Student: One phenylalanine in a loop of this bacterial N-acetyltransferase touches several binder side chains at once. To place it, here is the target: MIHPLADVQSQKIGEGTTIWQFCVVLKNAAIGKNCNINCQVFIENKVVIGDNVTIKPGVQIWDGITVEDDVFIGPNVTFTNDLFPKSKNQNFNLKETIIKKELQ

And the starting minibinder: SNSPPRPVFVDVEIDGEEVRVRIRSVVKLKKGESRSIVKNVRLEDGRRVLAIFRARRIKDGYVVVLIGVHLVN

Co-folded model of the target and the binder:
Amino acid sequence: MIHPLADVQSQKIGEGTTIWQFCVVLKNAAIGKNCNINCQVFIENKVVIGDNVTIKPGVQIWDGITVEDDVFIGPNVTFTNDLFPKSKNQNFNLKETIIKKELQ
Amino acid sequence: SNSPPRPVFVDVEIDGEEVRVRIRSVVKLKKGESRSIVKNVRLEDGRRVLAIFRARRIKDGYVVVLIGVHLVN
Repeated sequence: MIHPLADVQSQKIGEGTTIWQFCVVLKNAAIGKNCNINCQVFIENKVVIGDNVTIKPGVQIWDGITVEDDVFIGPNVTFTNDLFPKSKNQNFNLKETIIKKELQ
Repeated sequence: SNSPPRPVFVDVEIDGEEVRVRIRSVVKLKKGESRSIVKNVRLEDGRRVLAIFRARRIKDGYVVVLIGVHLVN
């Protein structure tokens, strides 16, 4: 269900997904099945949201973000215009993981 | 194209705890493409965090780095 007070411009909305009032979903965004997009959520163009995702109110999802299936995003989580300041995150280390493709 | 993507596993350290995270969307990256991938991770103490990874396609695979964490609770 798309709430009548939501501005949903995308046609790529999966079955069973609810989008609540005052959301804005731009034209090229894709949202999977059975999502619950709470009020006042902004979703930009180059965004992919998987299945069974819950987004609480006041979240903005910018271009270049993919949200995996079954993810819960709490209220007012902010993804900045520089997705994260590299030096500001507490309690974790920046560690690159290199994953090789299977040779076949 | 409708086949489920194979997961990749990333070992990260969050709040002093080593956690193996399963990510499925990395295999959809085109050559040279980078995206930010958002995933929940549950810690041993029961806390749920929102982890943000930067993933980049390279010649023979992928480079994935944890770039941010938000407490969900």

Tutor: That is target F79, against binder V38, L50 and I52. On either side, binder strands pair with the target backbone around T66 and T97. Every structure and binding outcome here is computed, and none is measured.

Student: Does S3Y+V38L+R54F outperform the starting design, our first reference?

Tutor: It does in the predictions, and becomes the reference. Binder L38 keeps valine's backbone bonds and its packing on target V67 and F79, and adds I65. Positions 3 and 54 make no steady contact, so fuller hydrophobic packing is a plausible cause, though not an isolated one.

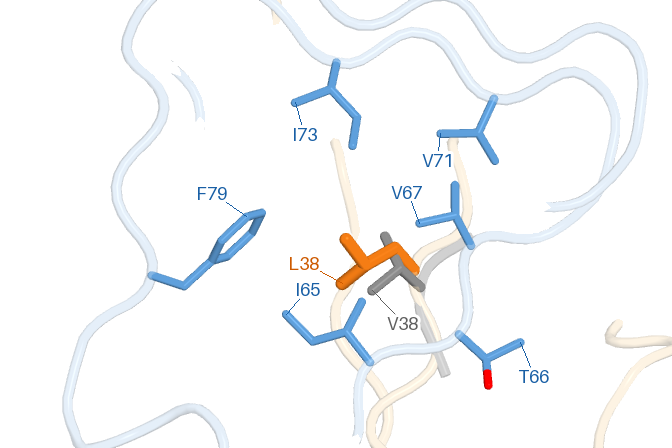
V38L beside target I65, V67 and F79, with the old side chain gray, the new one orange and target residues blue. Dashes in these pictures mark polar contacts in a single prediction; some don't hold up in repeat predictions, and the text doesn't count them.

Student: Does I23L+V63R+V64I lose or gain affinity?

Tutor: It gains predicted affinity and is the new reference. Binder R63 lies against target E96, a complementary charge that V63 lacked. I64 restores a backbone bond to target T97, while position 23 still only grazes the target.

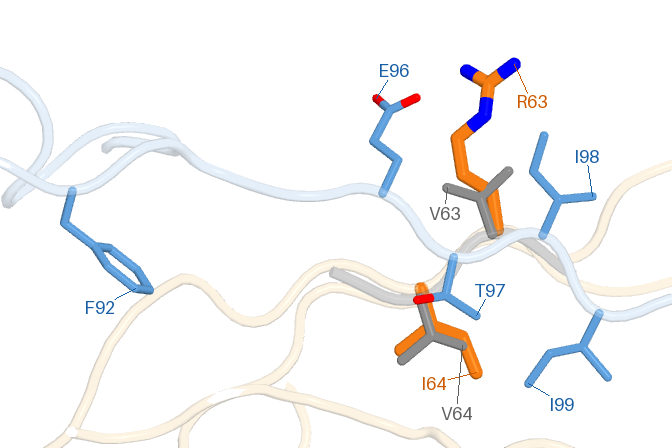
V63R and V64I near target E96, T97 and I99.

Student: Is P4Y+S36N+Y62F a stronger binder?

Tutor: No, it is modelled as about equivalent, so the reference stays. Binder 36 loses packing on target I65, and 62 gains some on I99. Both keep their backbone bonds, which may explain the tolerance.

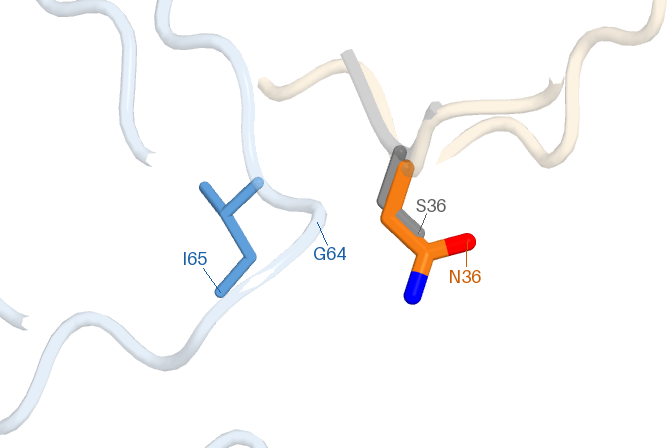
S36N beside target G64 and I65.

Student: With V10N+R24N+L38V, does binding drop?

Tutor: Yes, predicted binding drops sharply and the pose shifts. Binder 10 loosens from target T97, 24 loses its hydrogen bond to E68, and 38 no longer reaches I65. Any of these could contribute.

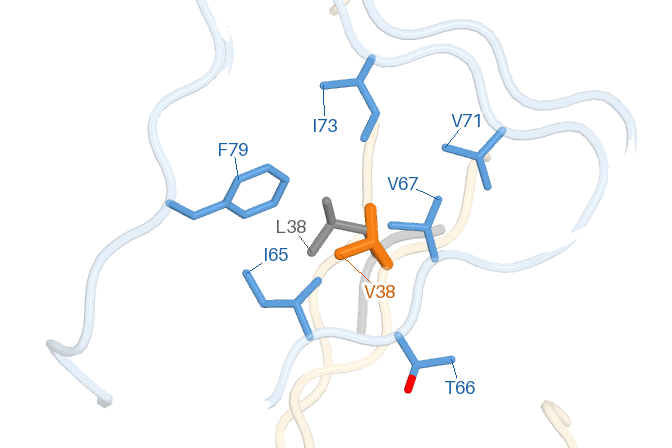
L38V near target I65, V67 and F79.

Student: Is complex formation favored or disfavored by F9R+E33D+R35V+R48E?

Tutor: Disfavored, by prediction. Binder R35 hydrogen-bonds to target T66 and the backbone of K46 and I65, which a valine side chain cannot do. Position 48 also leaves target F72.

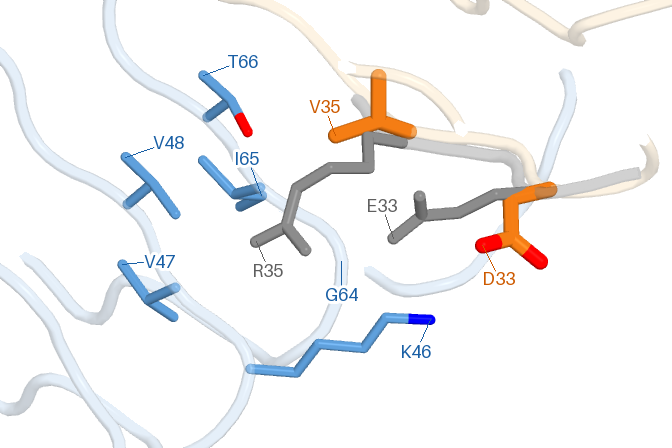
R35V and E33D, with target K46, I65 and T66.

Student: Does K39R+R63I+L66I make a weaker binder?

Tutor: Yes, the model has it much weaker. Binder 39 still touches target E68 and 66 now packs on L94, but 63 leaves E96 and binder R6 loses its salt bridge to E102. Those losses may matter, though they hardly explain so large a fall.

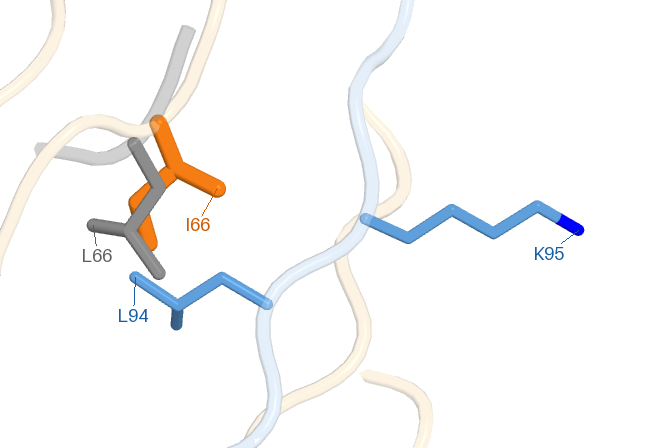
L66I near target L94 and K95.

Student: Does R35D+I37Y+V65Y outperform the reference?

Tutor: No, it is predicted to underperform. Binder D35 gains a salt bridge to target K46, Y65 hydrogen-bonds to E96, and 37 moves from E68 to T66. The new polar contacts perhaps cannot replace arginine's hydrogen bonds.

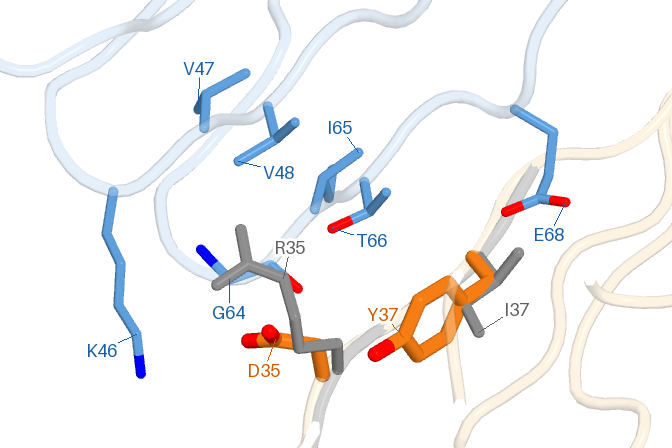
R35D and I37Y, with target K46, T66 and E68.

Student: Is affinity lost or gained with R24L+N40Q+L50G+I52L?

Tutor: Much is lost computationally, and no reliable arrangement emerges, so there are no new contacts to read. In the reference, binder L50 covers target I73 and F79, and glycine would probably leave a hollow. The hydrogen bonds from binder R24 and N40 are also at risk.

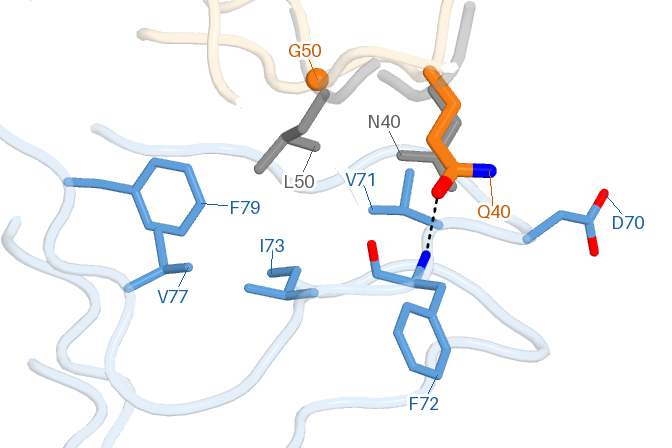
N40Q and L50G, with target F72, I73 and F79.

Student: Is I37V+K39F+D60S+R63V stronger?

Tutor: No, weaker in the model. Binder 37 and 39 still rest on target E68, but 60 loses its backbone bond to K101 and 63 leaves E96. That end of the strand pairing seems to loosen.

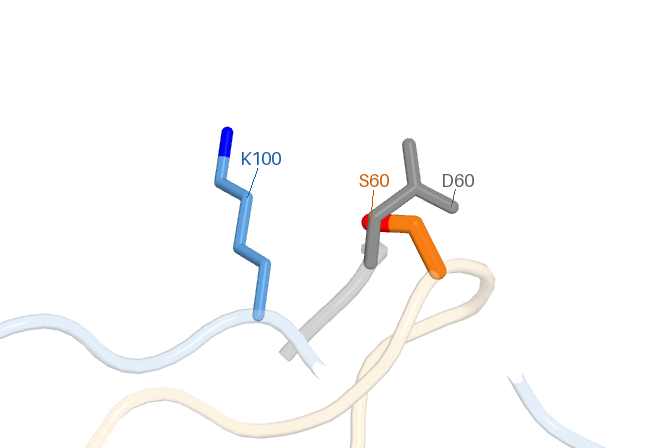
D60S beside target K100.

Student: Does binding drop with K39S+L50V+V65M?

Tutor: Yes, steeply, as computed. Binder 39 keeps target E68 and M65 adds K95, but V50 falls short of I73 and F79. A gap in the hydrophobic center is the likeliest reading.

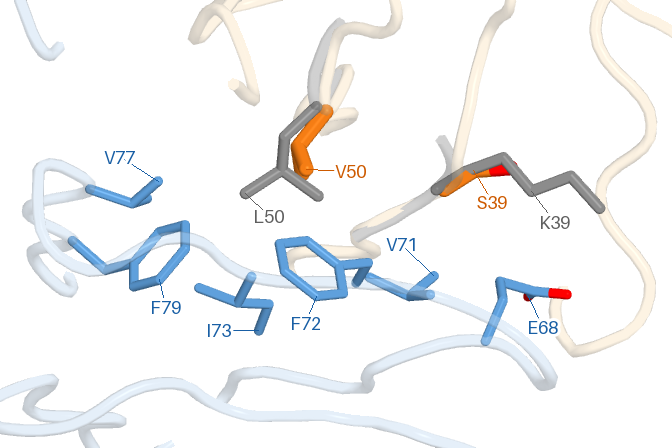
L50V and K39S, with target E68, I73 and F79.

Student: Does L23K+G61V+R63N favor or disfavor the complex?

Tutor: It is predicted to disfavor it heavily, and the binder cannot be placed with confidence. N63 lacks arginine's reach and charge for target E96, and valine may strain the loop at binder G61, but both ideas are inference.

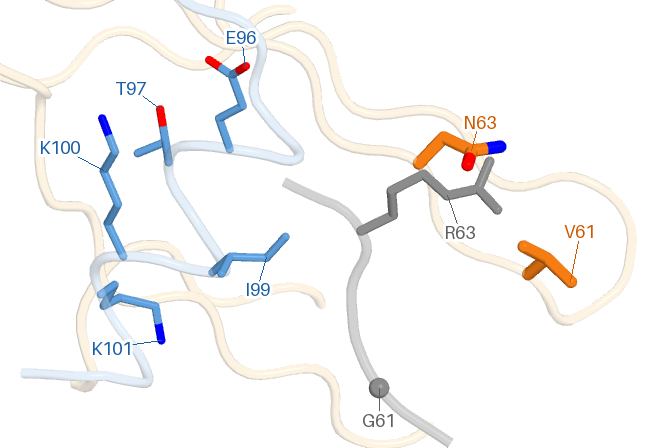
R63N and G61V, with target E96, I99 and K101.

Student: Is E33K+L38Y+L66F a weaker binder?

Tutor: Yes, far weaker by prediction, without a trustworthy pose. Binder L38 sits among target I65, V67 and F79, where a bulky ring with a hydroxyl may not fit. F66 could also interfere.

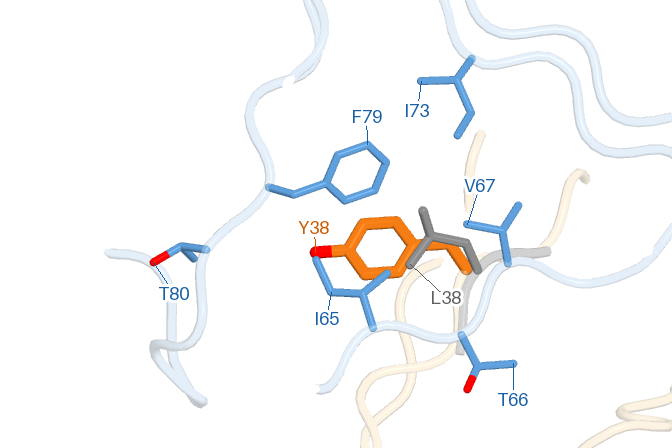
L38Y near target I65, V67 and F79.

Student: Does K39H+N40V+V65D outperform the reference?

Tutor: No, it underperforms badly in the model. Binder H39 gains a hydrogen bond to target E68, but V40 cannot make asparagine's bond to the F72 backbone. D65 loses packing on target E96, possibly through repulsion between the acids.

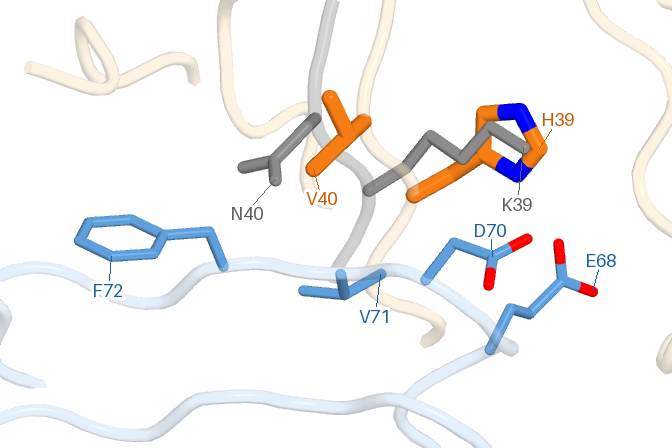
N40V and K39H, with target E68, V71 and F72.

Student: Does S25G+L50A+R57F lose or gain affinity?

Tutor: It loses a great deal of predicted affinity, and its placement is uncertain. Glycine removes the hydroxyl that binder S25 offers target E68, and alanine is probably too short for I73 and F79. Each variant that shrinks L50 fares poorly, though always alongside other changes.

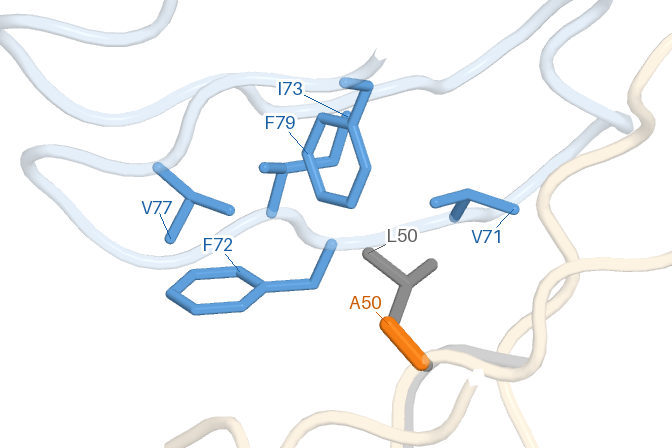
L50A near target I73 and F79.

Student: Is I37M+I64Y+I67K a stronger binder?

Tutor: No, it is expected to be much weaker. Binder Y64 keeps the T97 backbone bond and adds target I99, and K67 reaches F84. Binder 37 trades target E68 for T66, and S25 loses a bond to E68. The contacts don't account for the size of the loss.

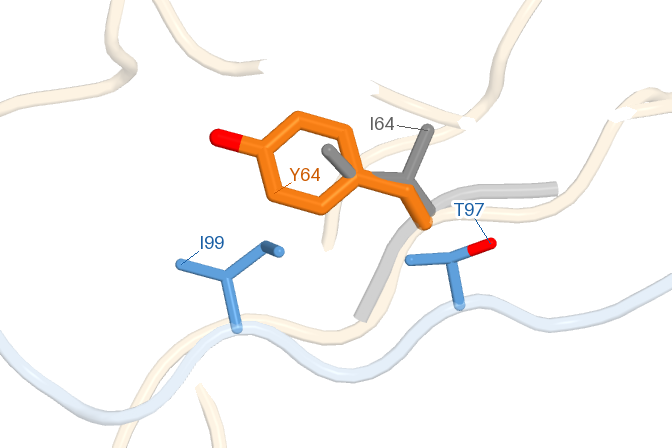
I64Y beside target T97 and I99.

Student: Does binding drop for R35K+S36Y+I64Q+I67V?

Tutor: Yes, the predicted drop is large. Binder Y36, Q64 and V67 pick up target F84, I99 and L94 respectively. But K35 loses arginine's hydrogen bonds, and binder I52 comes off F79. Positive charge alone seems insufficient at 35.

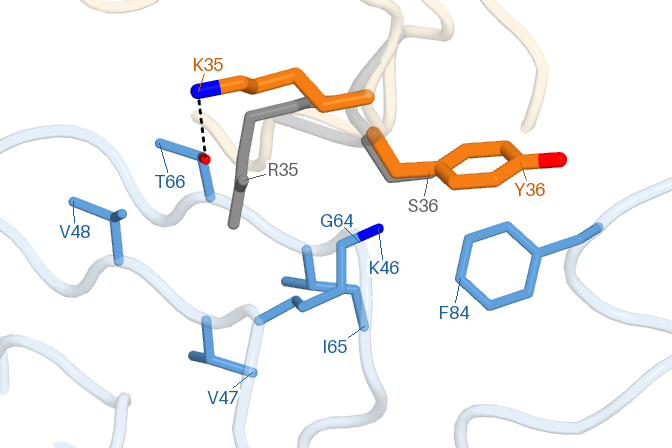
S36Y and R35K, with target G64, T66 and F84.

Student: Is complex formation favored or disfavored by E18P+L38I+R48I+H70D?

Tutor: Favored in the predictions, so this becomes the reference. Binder I38 keeps leucine's contacts and adds target I73, and its branched shape suits a strand. Binder 48 leaves target F72 and 70 eases off V77, while binder N73 gains hydrogen bonds to the backbone of F72 and G74. No single change can take the credit.

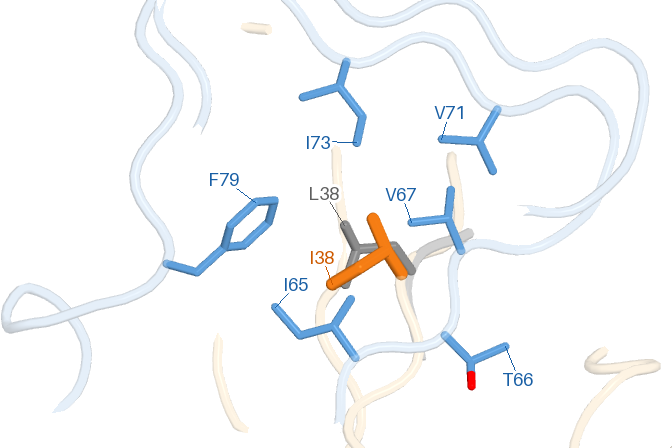
L38I among target I65, V67, I73 and F79.

Student: Which design is best overall?

Tutor: That one, which carries forward all the accepted changes and is predicted to bind far better than the start, with a confidently modelled interface: SNYPPRPVFVDVEIDGEPVRVRLRSVVKLKKGESRSIIKNVRLEDGRIVLAIFFARRIKDGYRIVLIGVDLVN

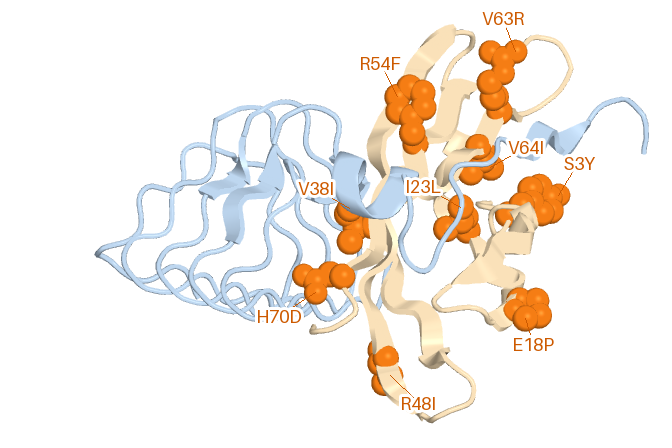
The final complex, with the target pale blue, the binder pale orange and side chains that differ from the start as orange spheres.

Student: So what does this target want from a binder?

Tutor: The predictions favor a hydrophobic center between paired strands. Binder 36 and 38 pair with target G64, T66 and E68, while binder 60, 62 and 64 pair with K101, I99 and T97. Between them, the target patch around I73 and F79 suits isoleucine or leucine at binder 38, leucine at 50 and isoleucine at 52.

At the edges, they favor binder R35 for its hydrogen bonds around target T66, N40 for the F72 backbone, R24 and S25 for E68, and R63, which ends up in a salt bridge with E96. Compact hydrophobic side chains suit binder 64 and 65.

They argue against shrinking 50, putting tyrosine at 38, placing an acid next to target E96, or trading R35's hydrogen bonds for charge alone. Since every variant combines several changes, these preferences remain inferences.